Biochemist: The target is a nucleotidyltransferase-like protein from Cohnella.

Target sequence: MLNLPESIMERIISILSKERNVEKVILFGSRARGDARSNSDIDLALIGDNIPLSLHTKLRDNVGLYSLDIVRMNELDDELLLESINKDGILLYSRDEAAALAPHG

Starting minibinder sequence: QNSLEISFILIFFLSYLRSIYEKYPGTREIRKFYERTVSELIEVYEEVSSPEELLEEARKYSELFIDLIRKRLRRKRRQ

Co-folded model of the target and the binder:
């Protein structure tokens, strides 16, 4: 269990999916491993180019009392963290898969 | 008049952000975040029409950068 309300996850995905430069969003850290406490950070890895920082403020304003830690996957130097994300990460959103699943009129 | 106040606010916050960055230099992630913060604040400066608008946006960007630094220092201590 992510130990996180579905409404919070839905708001996060809704906000990030409206930014065309966001290719993928991966949940990592304690919530992805299944050992999160209620006050644990929400750890998100973003994949994409030229994602604006203003999106970080919008997310922070829409997750209530939860604390966000956002990393940009292609800018991390920390190999151990990269390995952890690859091992335990949960794909929350993929732009290409969302486009393929959307109804076509 | 408002353009002078707006320019002063920009210079102040750019100097403030630089002083923070120089105190906590380290990773490519922090450098890129700093560079984006500066770039986006300048873009906001070019679009605002009042000192109050720039102050509000500059405060938001500064808080994001400070929060990143705090989180990275906390992560390093727990390693």

Structural biologist: All structures and effects on binding here are computed predictions, not measurements.

Biochemist: What is the expected outcome of Y16F/L54Y/R59K relative to the starting design?

Structural biologist: Binder Tyr16, in helix 1, and Leu54 and Arg59, in helix 3, make no lasting target contact. Predicted binding is comparable, so the start remains the running best. The replacements also stay off the target, which probably explains the tolerance.

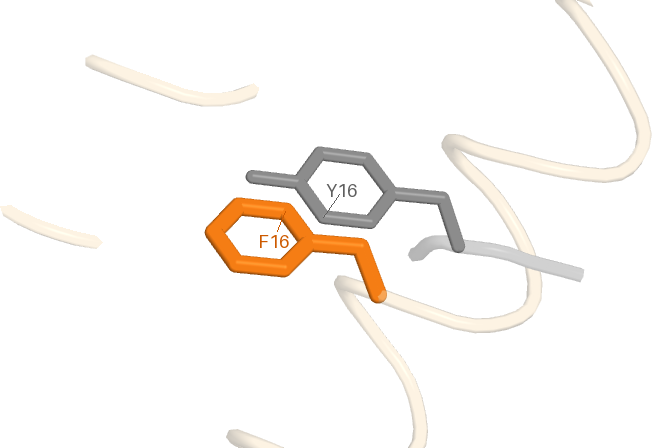
Y16F has no target residue near enough to draw; close-ups show old side chains in gray, new ones in orange and target residues in blue. Dashes in these pictures mark polar contacts in a single prediction; some don't hold up in repeat predictions, and the text doesn't count them.

Biochemist: Is E40K/L64V predicted to make it bind better?

Structural biologist: Binder Glu40, in helix 2, lies against target Pro52 and Leu53 and hydrogen-bonds to the backbone of Leu53 and Ser54. Binder Leu64, in helix 3, meets target His56 and Arg60. No, predicted binding is far worse, with no reliable placement on the target. Lysine cannot accept hydrogen bonds from backbone amides as glutamate can, a plausible cause, though the shorter valine may contribute.

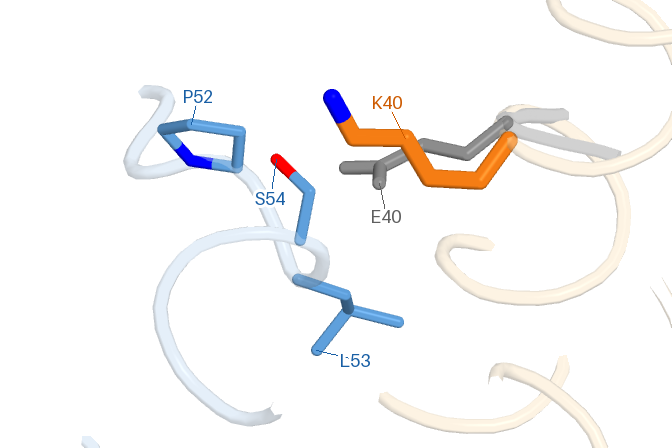
E40K, overlaid on the earlier pose, beside target Pro52, Leu53 and Ser54.

Biochemist: Is E40Y/L64N/K71F expected to give the target a stronger partner?

Structural biologist: Besides those same two positions, this changes binder Lys71 in helix 3, which hydrogen-bonds to target Ser67 and the Leu68 backbone and touches Asp69. No, a much weaker one is predicted. No dependable complex emerges, perhaps because aromatic rings replace two charged hydrogen-bonding groups while a nonpolar contact turns polar.

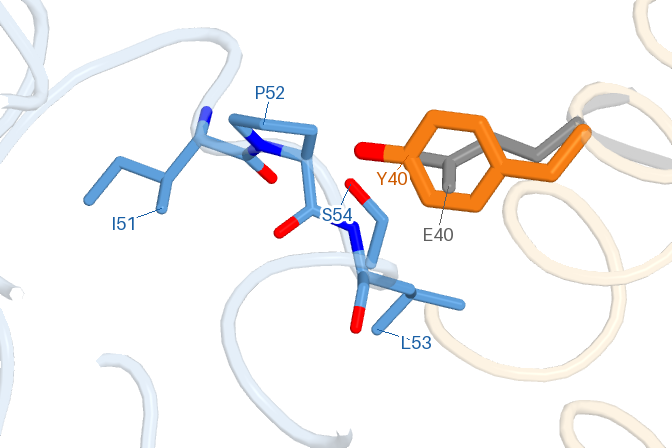
E40Y, overlaid on the earlier pose, with target Ile51 through Ser54.

Biochemist: Would T37L/I66V be an upgrade?

Structural biologist: Binder Thr37, in helix 2, grazes target Leu53, while binder Ile66, in helix 3, has no regular partner. Yes, a predicted upgrade, and both mutations carry forward. Binder Leu37 now nestles against target Leu53. A larger, nonpolar side chain plausibly covers that leucine better, although its effect is not separated from I66V.

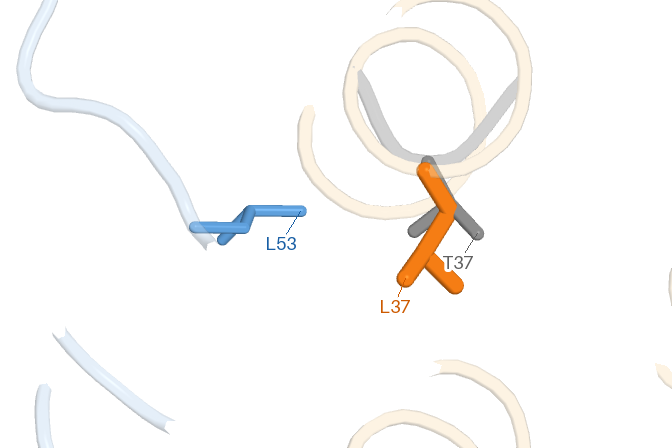
T37L next to target Leu53.

Biochemist: Is E40R/L64I/R74N enhancing, neutral or detrimental?

Structural biologist: Binder Glu40 holds the target backbone, and Leu64 touches target His56, Thr57 and Arg60. Binder Arg74, in helix 3, forms a salt bridge with target Asp41. Strongly detrimental, by prediction. The binder has no convincing placement; reversing the charge at 40 and removing that salt bridge are both plausible causes.

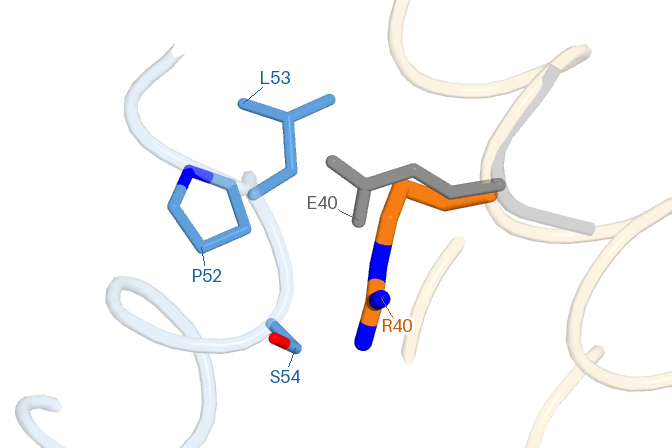
E40R, superimposed on the earlier pose, near target Pro52, Leu53 and Ser54.

Biochemist: How should L68Y/R72Y compare with the running best?

Structural biologist: In binder helix 3, Leu68 has no consistent contact and Arg72 pairs with target Asp69. Binding is expected to be comparable, and the variant is not kept. Neither tyrosine engages the target steadily. The lost salt bridge seems dispensable, or is offset by changes elsewhere, such as binder Glu29 meeting target Leu76.

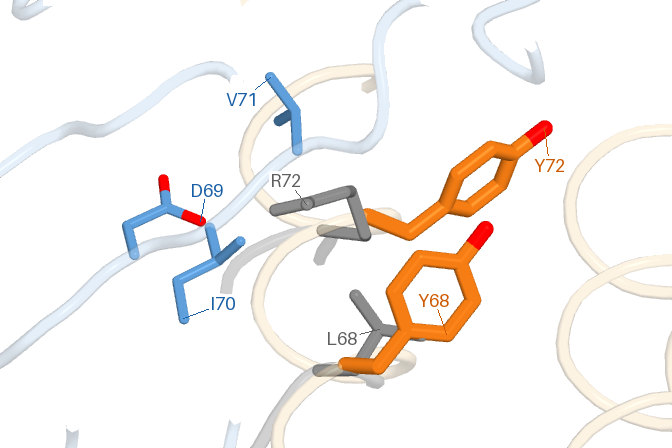
L68Y/R72Y with target Asp69, Ile70 and Val71.

Biochemist: Does predicted binding go up with F33H/Y61D/R70S?

Structural biologist: Binder Phe33 and Tyr61 reach toward target Leu53 from helices 2 and 3, while binder Arg70 makes no stable contact. No, modelled binding drops sharply, leaving no trustworthy arrangement. Putting polar and charged groups around a leucine probably spoils its nonpolar surroundings, though no single mutation can be blamed.

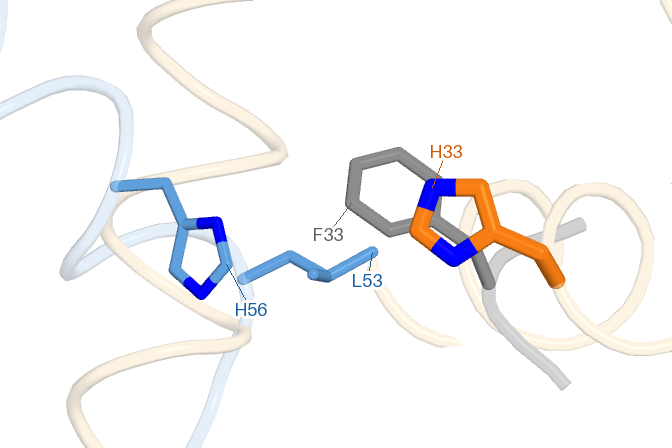
F33H, placed on the earlier pose, with target Leu53 and His56.

Biochemist: Is Y21F/R36Q modelled as a stronger partner than the running best?

Structural biologist: Binder Tyr21, in helix 1, is outside the interface. Binder Arg36, in helix 2, rests against target Leu53 and Arg72 and forms a salt bridge with Glu75. No, a weaker one is expected. Gln36 keeps the contact with target Leu53 and hydrogen-bonds to target Arg72 and the Ile51 backbone. The salt bridge may be worth more than those bonds and the relief of repulsion between arginines.

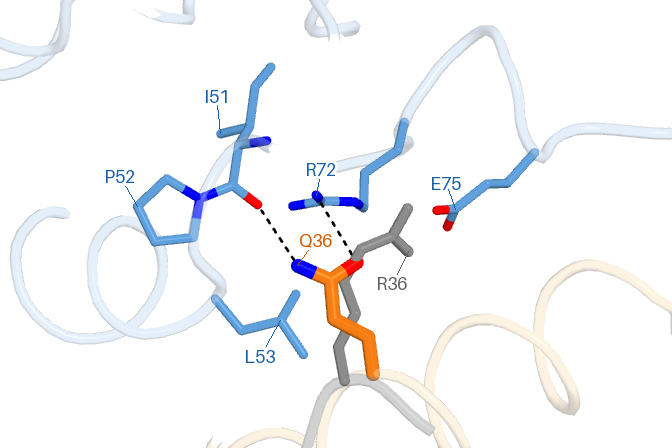
R36Q among target Ile51, Pro52, Leu53, Arg72 and Glu75.

Biochemist: Suppose R28P/E40R goes in. Is that an upgrade?

Structural biologist: Binder Arg28, at the start of helix 2, touches target Glu75 and makes backbone-mediated hydrogen bonds with Asn74 and Asp77. Binder Glu40 holds the backbone of target Leu53 and Ser54. No, a large predicted downgrade, without a credible docked position. Glutamate's bonds are again forfeited, and proline, lacking an amide hydrogen, may add to the damage.

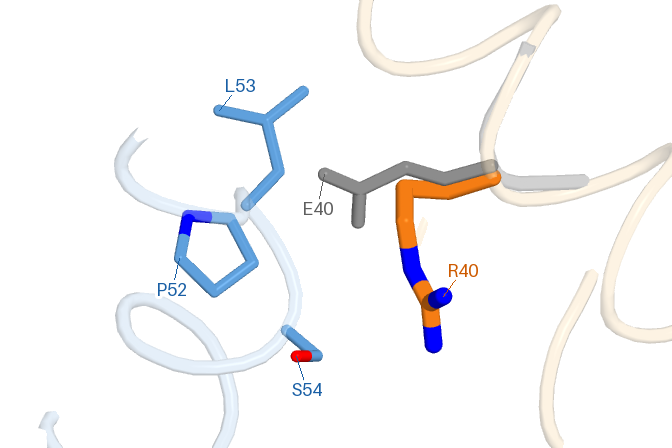
E40R, overlaid on the earlier pose, facing target Pro52, Leu53 and Ser54.

Biochemist: How would you classify T27S/K32L/L68Y?

Structural biologist: Binder Thr27, in the loop before helix 2, only brushes target Asp77. Binder Lys32 lies against target Glu75, and binder Leu68 has no regular partner. Enhancing, in the prediction, so all three join the running best. Ser27 hydrogen-bonds to target Asp77, Leu32 keeps the Glu75 contact, and Tyr68 remains unengaged. Binder Glu29 gains contact with target Leu76 and backbone-mediated bonds with Asp77, while binder Arg28 loses its hydrogen bonds. A better fit along this target loop may explain the gain, but the credit belongs to the set.

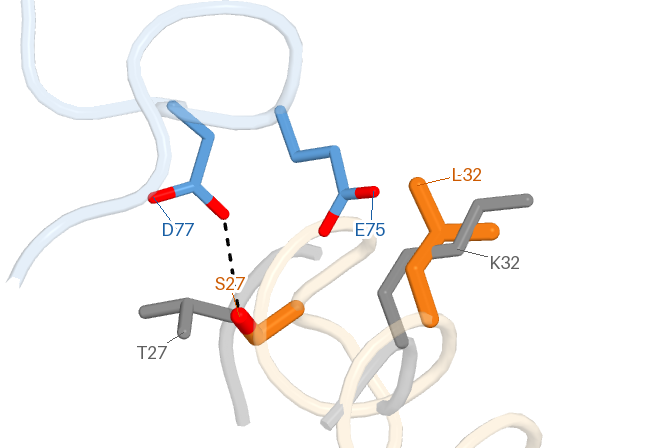
T27S/K32L beside target Glu75 and Asp77.

Biochemist: What outcome is expected for L54Y/E63D?

Structural biologist: In binder helix 3, Leu54 is off the interface and Glu63 just reaches target Arg60. Binding is predicted to be severely impaired. The binder shifts, its Asp63 grazes target Arg37, and contacts with target Leu76 and Asp77 are lost. The earlier tolerance of L54Y casts suspicion on E63D, but such marginal contacts do not explain so large a loss.

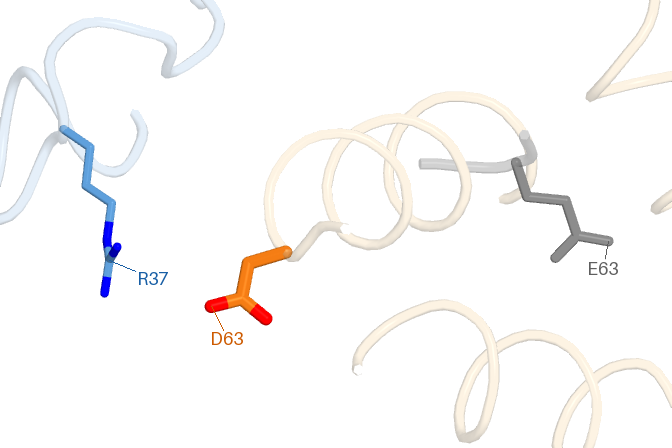
E63D near target Arg37, with the old binder overlaid on the new pose.

Biochemist: Does R36F/E40R/Q79N improve predicted binding?

Structural biologist: Binder Arg36 pairs with target Glu75, and binder Glu40 holds the target backbone. The binder's terminal Gln79 hydrogen-bonds to target Asp78 and touches Leu80. No, computed binding is much worse, and the placement becomes uncertain. Losing the salt bridge and the backbone bonds together probably undermines helix 2's hold; the share due to Q79N is unknown.

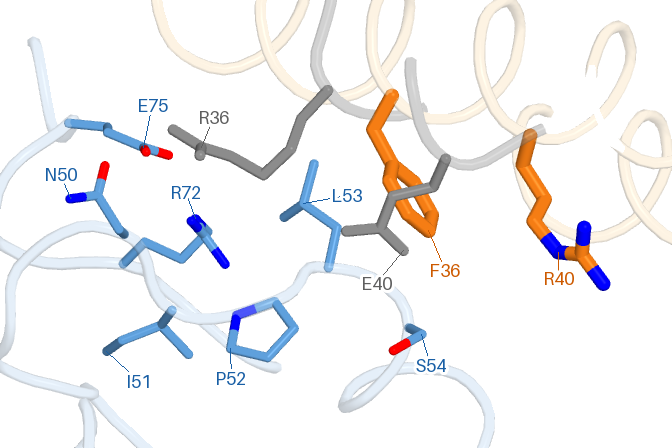
R36F/E40R with target Asn50 through Ser54, Arg72 and Glu75.

Biochemist: Is the target expected to find a stronger partner in R28Q/E29Q/K60R?

Structural biologist: Binder Arg28 now only skims the target loop, while Glu29 contacts target Leu76 and bonds with Asp77 despite their like charges. Binder Lys60, in helix 3, lightly touches target Thr57, Arg60 and Asp61. No, a weaker one is predicted. Yet both glutamines hydrogen-bond to target Asp77, and binder Arg60 forms a salt bridge with target Asp61. Binder Arg72 switches from target Asp77 to Asp69. These contacts offer no clear reason for the decline.

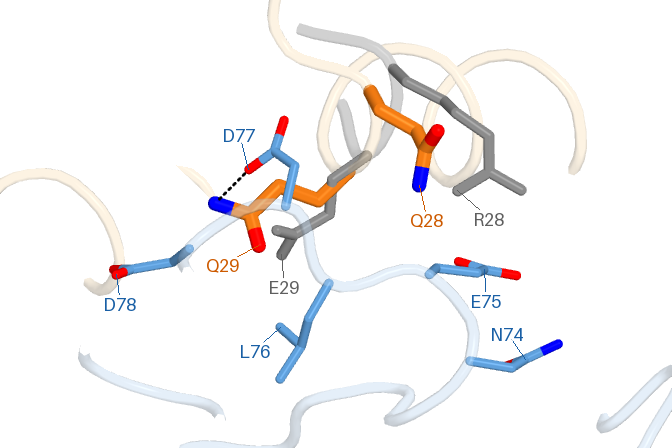
R28Q/E29Q along target Asn74 through Asp78.

Biochemist: Would swapping in R36Q/E47K be an upgrade?

Structural biologist: In binder helix 2, Arg36 contacts target Leu53, Arg72 and Glu75, whereas Glu47 has no lasting partner. No, a modelled downgrade. Gln36 again bonds to target Arg72 and the Ile51 backbone, and binder Lys47 stays unengaged. A second loss with a different companion mutation strengthens the inference that the salt bridge to Glu75 matters.

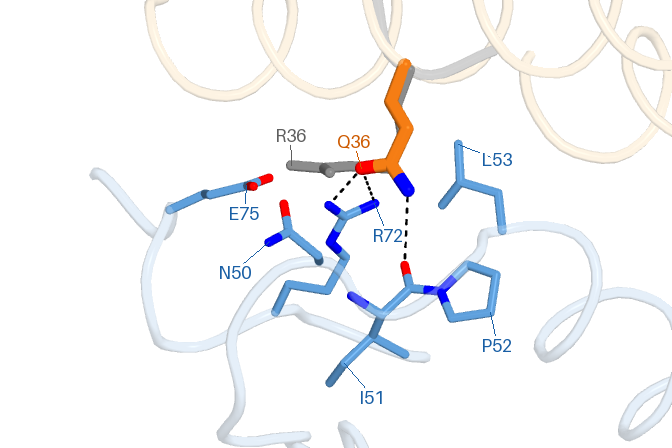
R36Q with target Asn50 through Leu53, Arg72 and Glu75.

Biochemist: And R36Q/L37A: enhancing, neutral or detrimental?

Structural biologist: Binder Arg36 and Leu37 both lean on target Leu53, with the arginine also paired to Glu75. Detrimental, as computed. Gln36 makes the same substitute hydrogen bonds, and Ala37 scarcely reaches target Leu53. Thinner nonpolar cover may hurt, but the other R36Q variants decline too, so alanine's own cost is unclear.

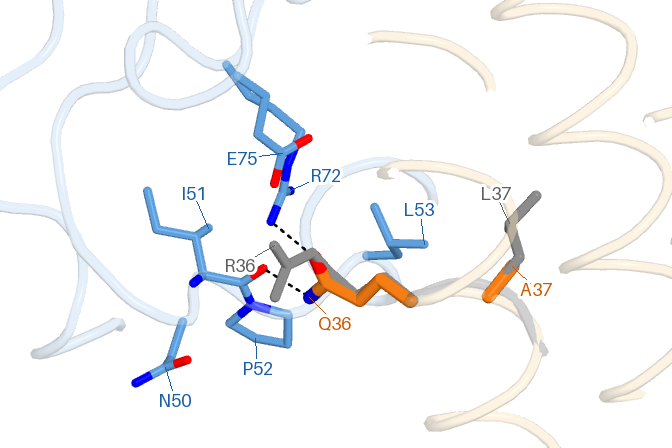
R36Q/L37A near target Leu53, Arg72 and Glu75.

Biochemist: How is E40I/L64F/R75K expected to fare against the running best?

Structural biologist: Binder Glu40 bonds to the target backbone, and Leu64 now touches target Leu53 and His56. Binder Arg75, in helix 3, pairs with target Asp69 and lies against Leu81. Modelled binding is greatly impaired, with no well-defined complex. Isoleucine's side chain cannot hydrogen-bond, and phenylalanine may crowd its site. Lysine at least preserves the charge at 75.

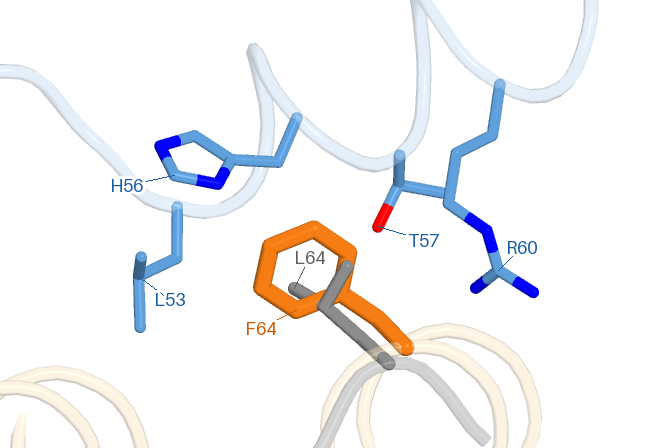
L64F, superimposed on the earlier pose, with target Leu53, His56, Thr57 and Arg60.

Biochemist: Is L37M/R75Y expected to bind better?

Structural biologist: Binder Leu37 covers target Leu53, and binder Arg75 spans target Asp69 and Leu81. No, it is predicted to bind worse. Met37 makes only glancing contact with Leu53, and Tyr75 rests against target Asp78 and Leu81 without a salt bridge. Either the looser fit or the missing charge could be responsible.

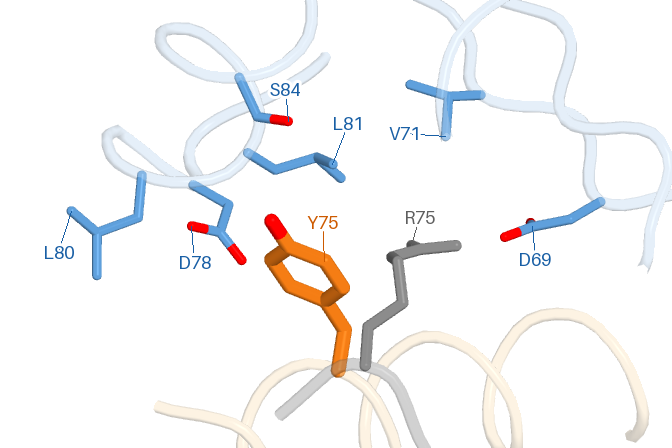
R75Y amid target residues including Asp69, Asp78 and Leu81.

Biochemist: Is Y61L/K71G predicted to make a stronger partner?

Structural biologist: Binder Tyr61 lightly contacts target Leu53 and Ser54, while binder Lys71 hydrogen-bonds to target Ser67 and the Leu68 backbone. No, a far weaker one is expected. Leu61 has no persistent contact, and Gly71 merely grazes target Asp69. Glycine removes lysine's bonds and may loosen the helix, though losing the ring at 61 could matter too.

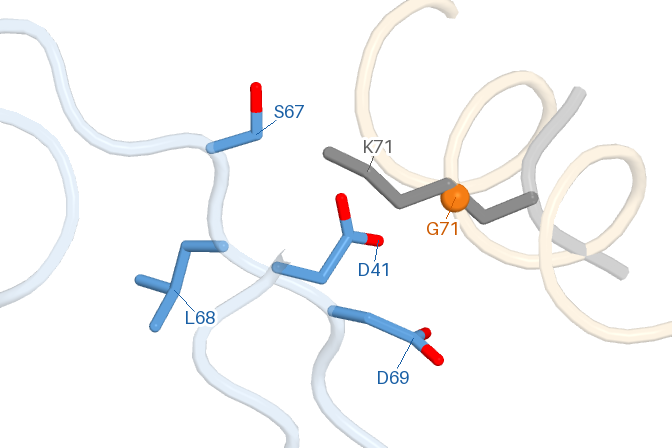
K71G with target Asp41, Ser67, Leu68 and Asp69.

Biochemist: Suppose the mutations are L37A/Y61R. An upgrade?

Structural biologist: Binder Leu37 sits against target Leu53, with binder Tyr61 at the edge of that patch. No, a large downgrade in predicted binding. Ala37 hardly meets Leu53, Arg61 just brushes target Ser54, and binder Glu40 loses its bond to the Ser54 backbone. Shrinking one side chain and adding a charge nearby may disturb both the nonpolar patch and the glutamate's position.

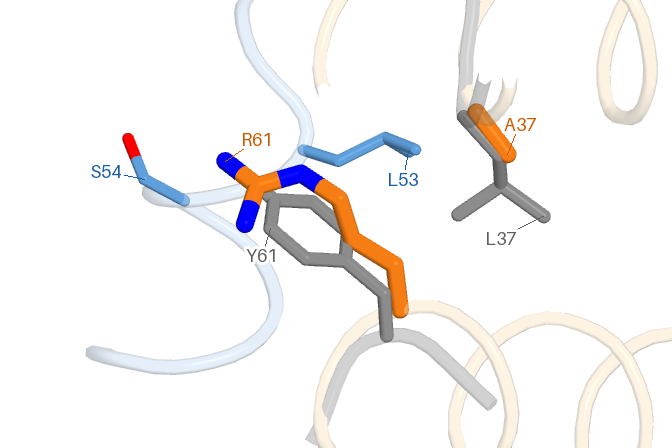
L37A/Y61R beside target Leu53 and Ser54.

Biochemist: Which design is best overall?

Structural biologist: The one carrying T37L/I66V and T27S/K32L/L68Y. It is predicted to bind better than the start, with a confidently modelled interface.

Final sequence: QNSLEISFILIFFLSYLRSIYEKYPGSREIRLFYERLVSELIEVYEEVSSPEELLEEARKYSELFVDYIRKRLRRKRRQ

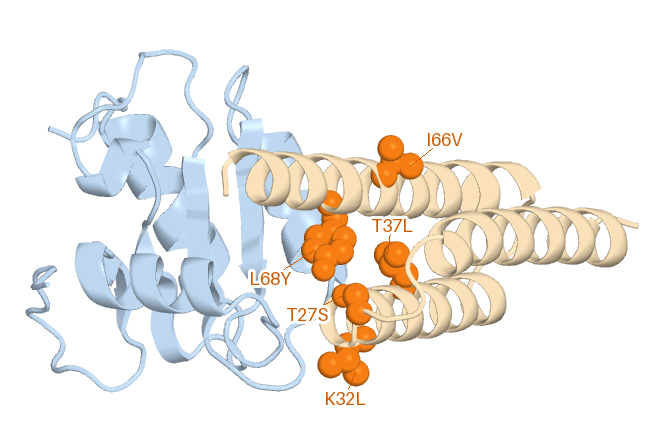
The final complex, with the target pale blue, the binder pale orange and side chains that differ from the start as orange spheres.

Biochemist: What does this target want from a binder?

Structural biologist: The predictions favor nonpolar cover for target Leu53, supplied by binder Phe33, Leu37 and Leu64, with Tyr61 nearby. Beside that patch they favor glutamate at binder position 40, bonded to the backbone of target Leu53 and Ser54. Every variant replacing it fares far worse, although each carries other mutations too.

Along the target loop from Glu75 to Asp77, the favored binder combination is Ser27 and Glu29 for hydrogen bonds, Leu32 for packing and Arg36 for a salt bridge. On helix 3, binder Lys71 supplies hydrogen bonds, while Arg74 and Arg75 offer positive charges to target Asp41 and Asp69.

The predictions argue against small or polar replacements around target Leu53, glutamine at binder position 36, and stripping the basic side chains from 71, 74 or 75. Even the conservative E63D deserves caution. These preferences are all inferred from mutations made in groups, and extra hydrogen bonds alone do not guarantee better predicted binding.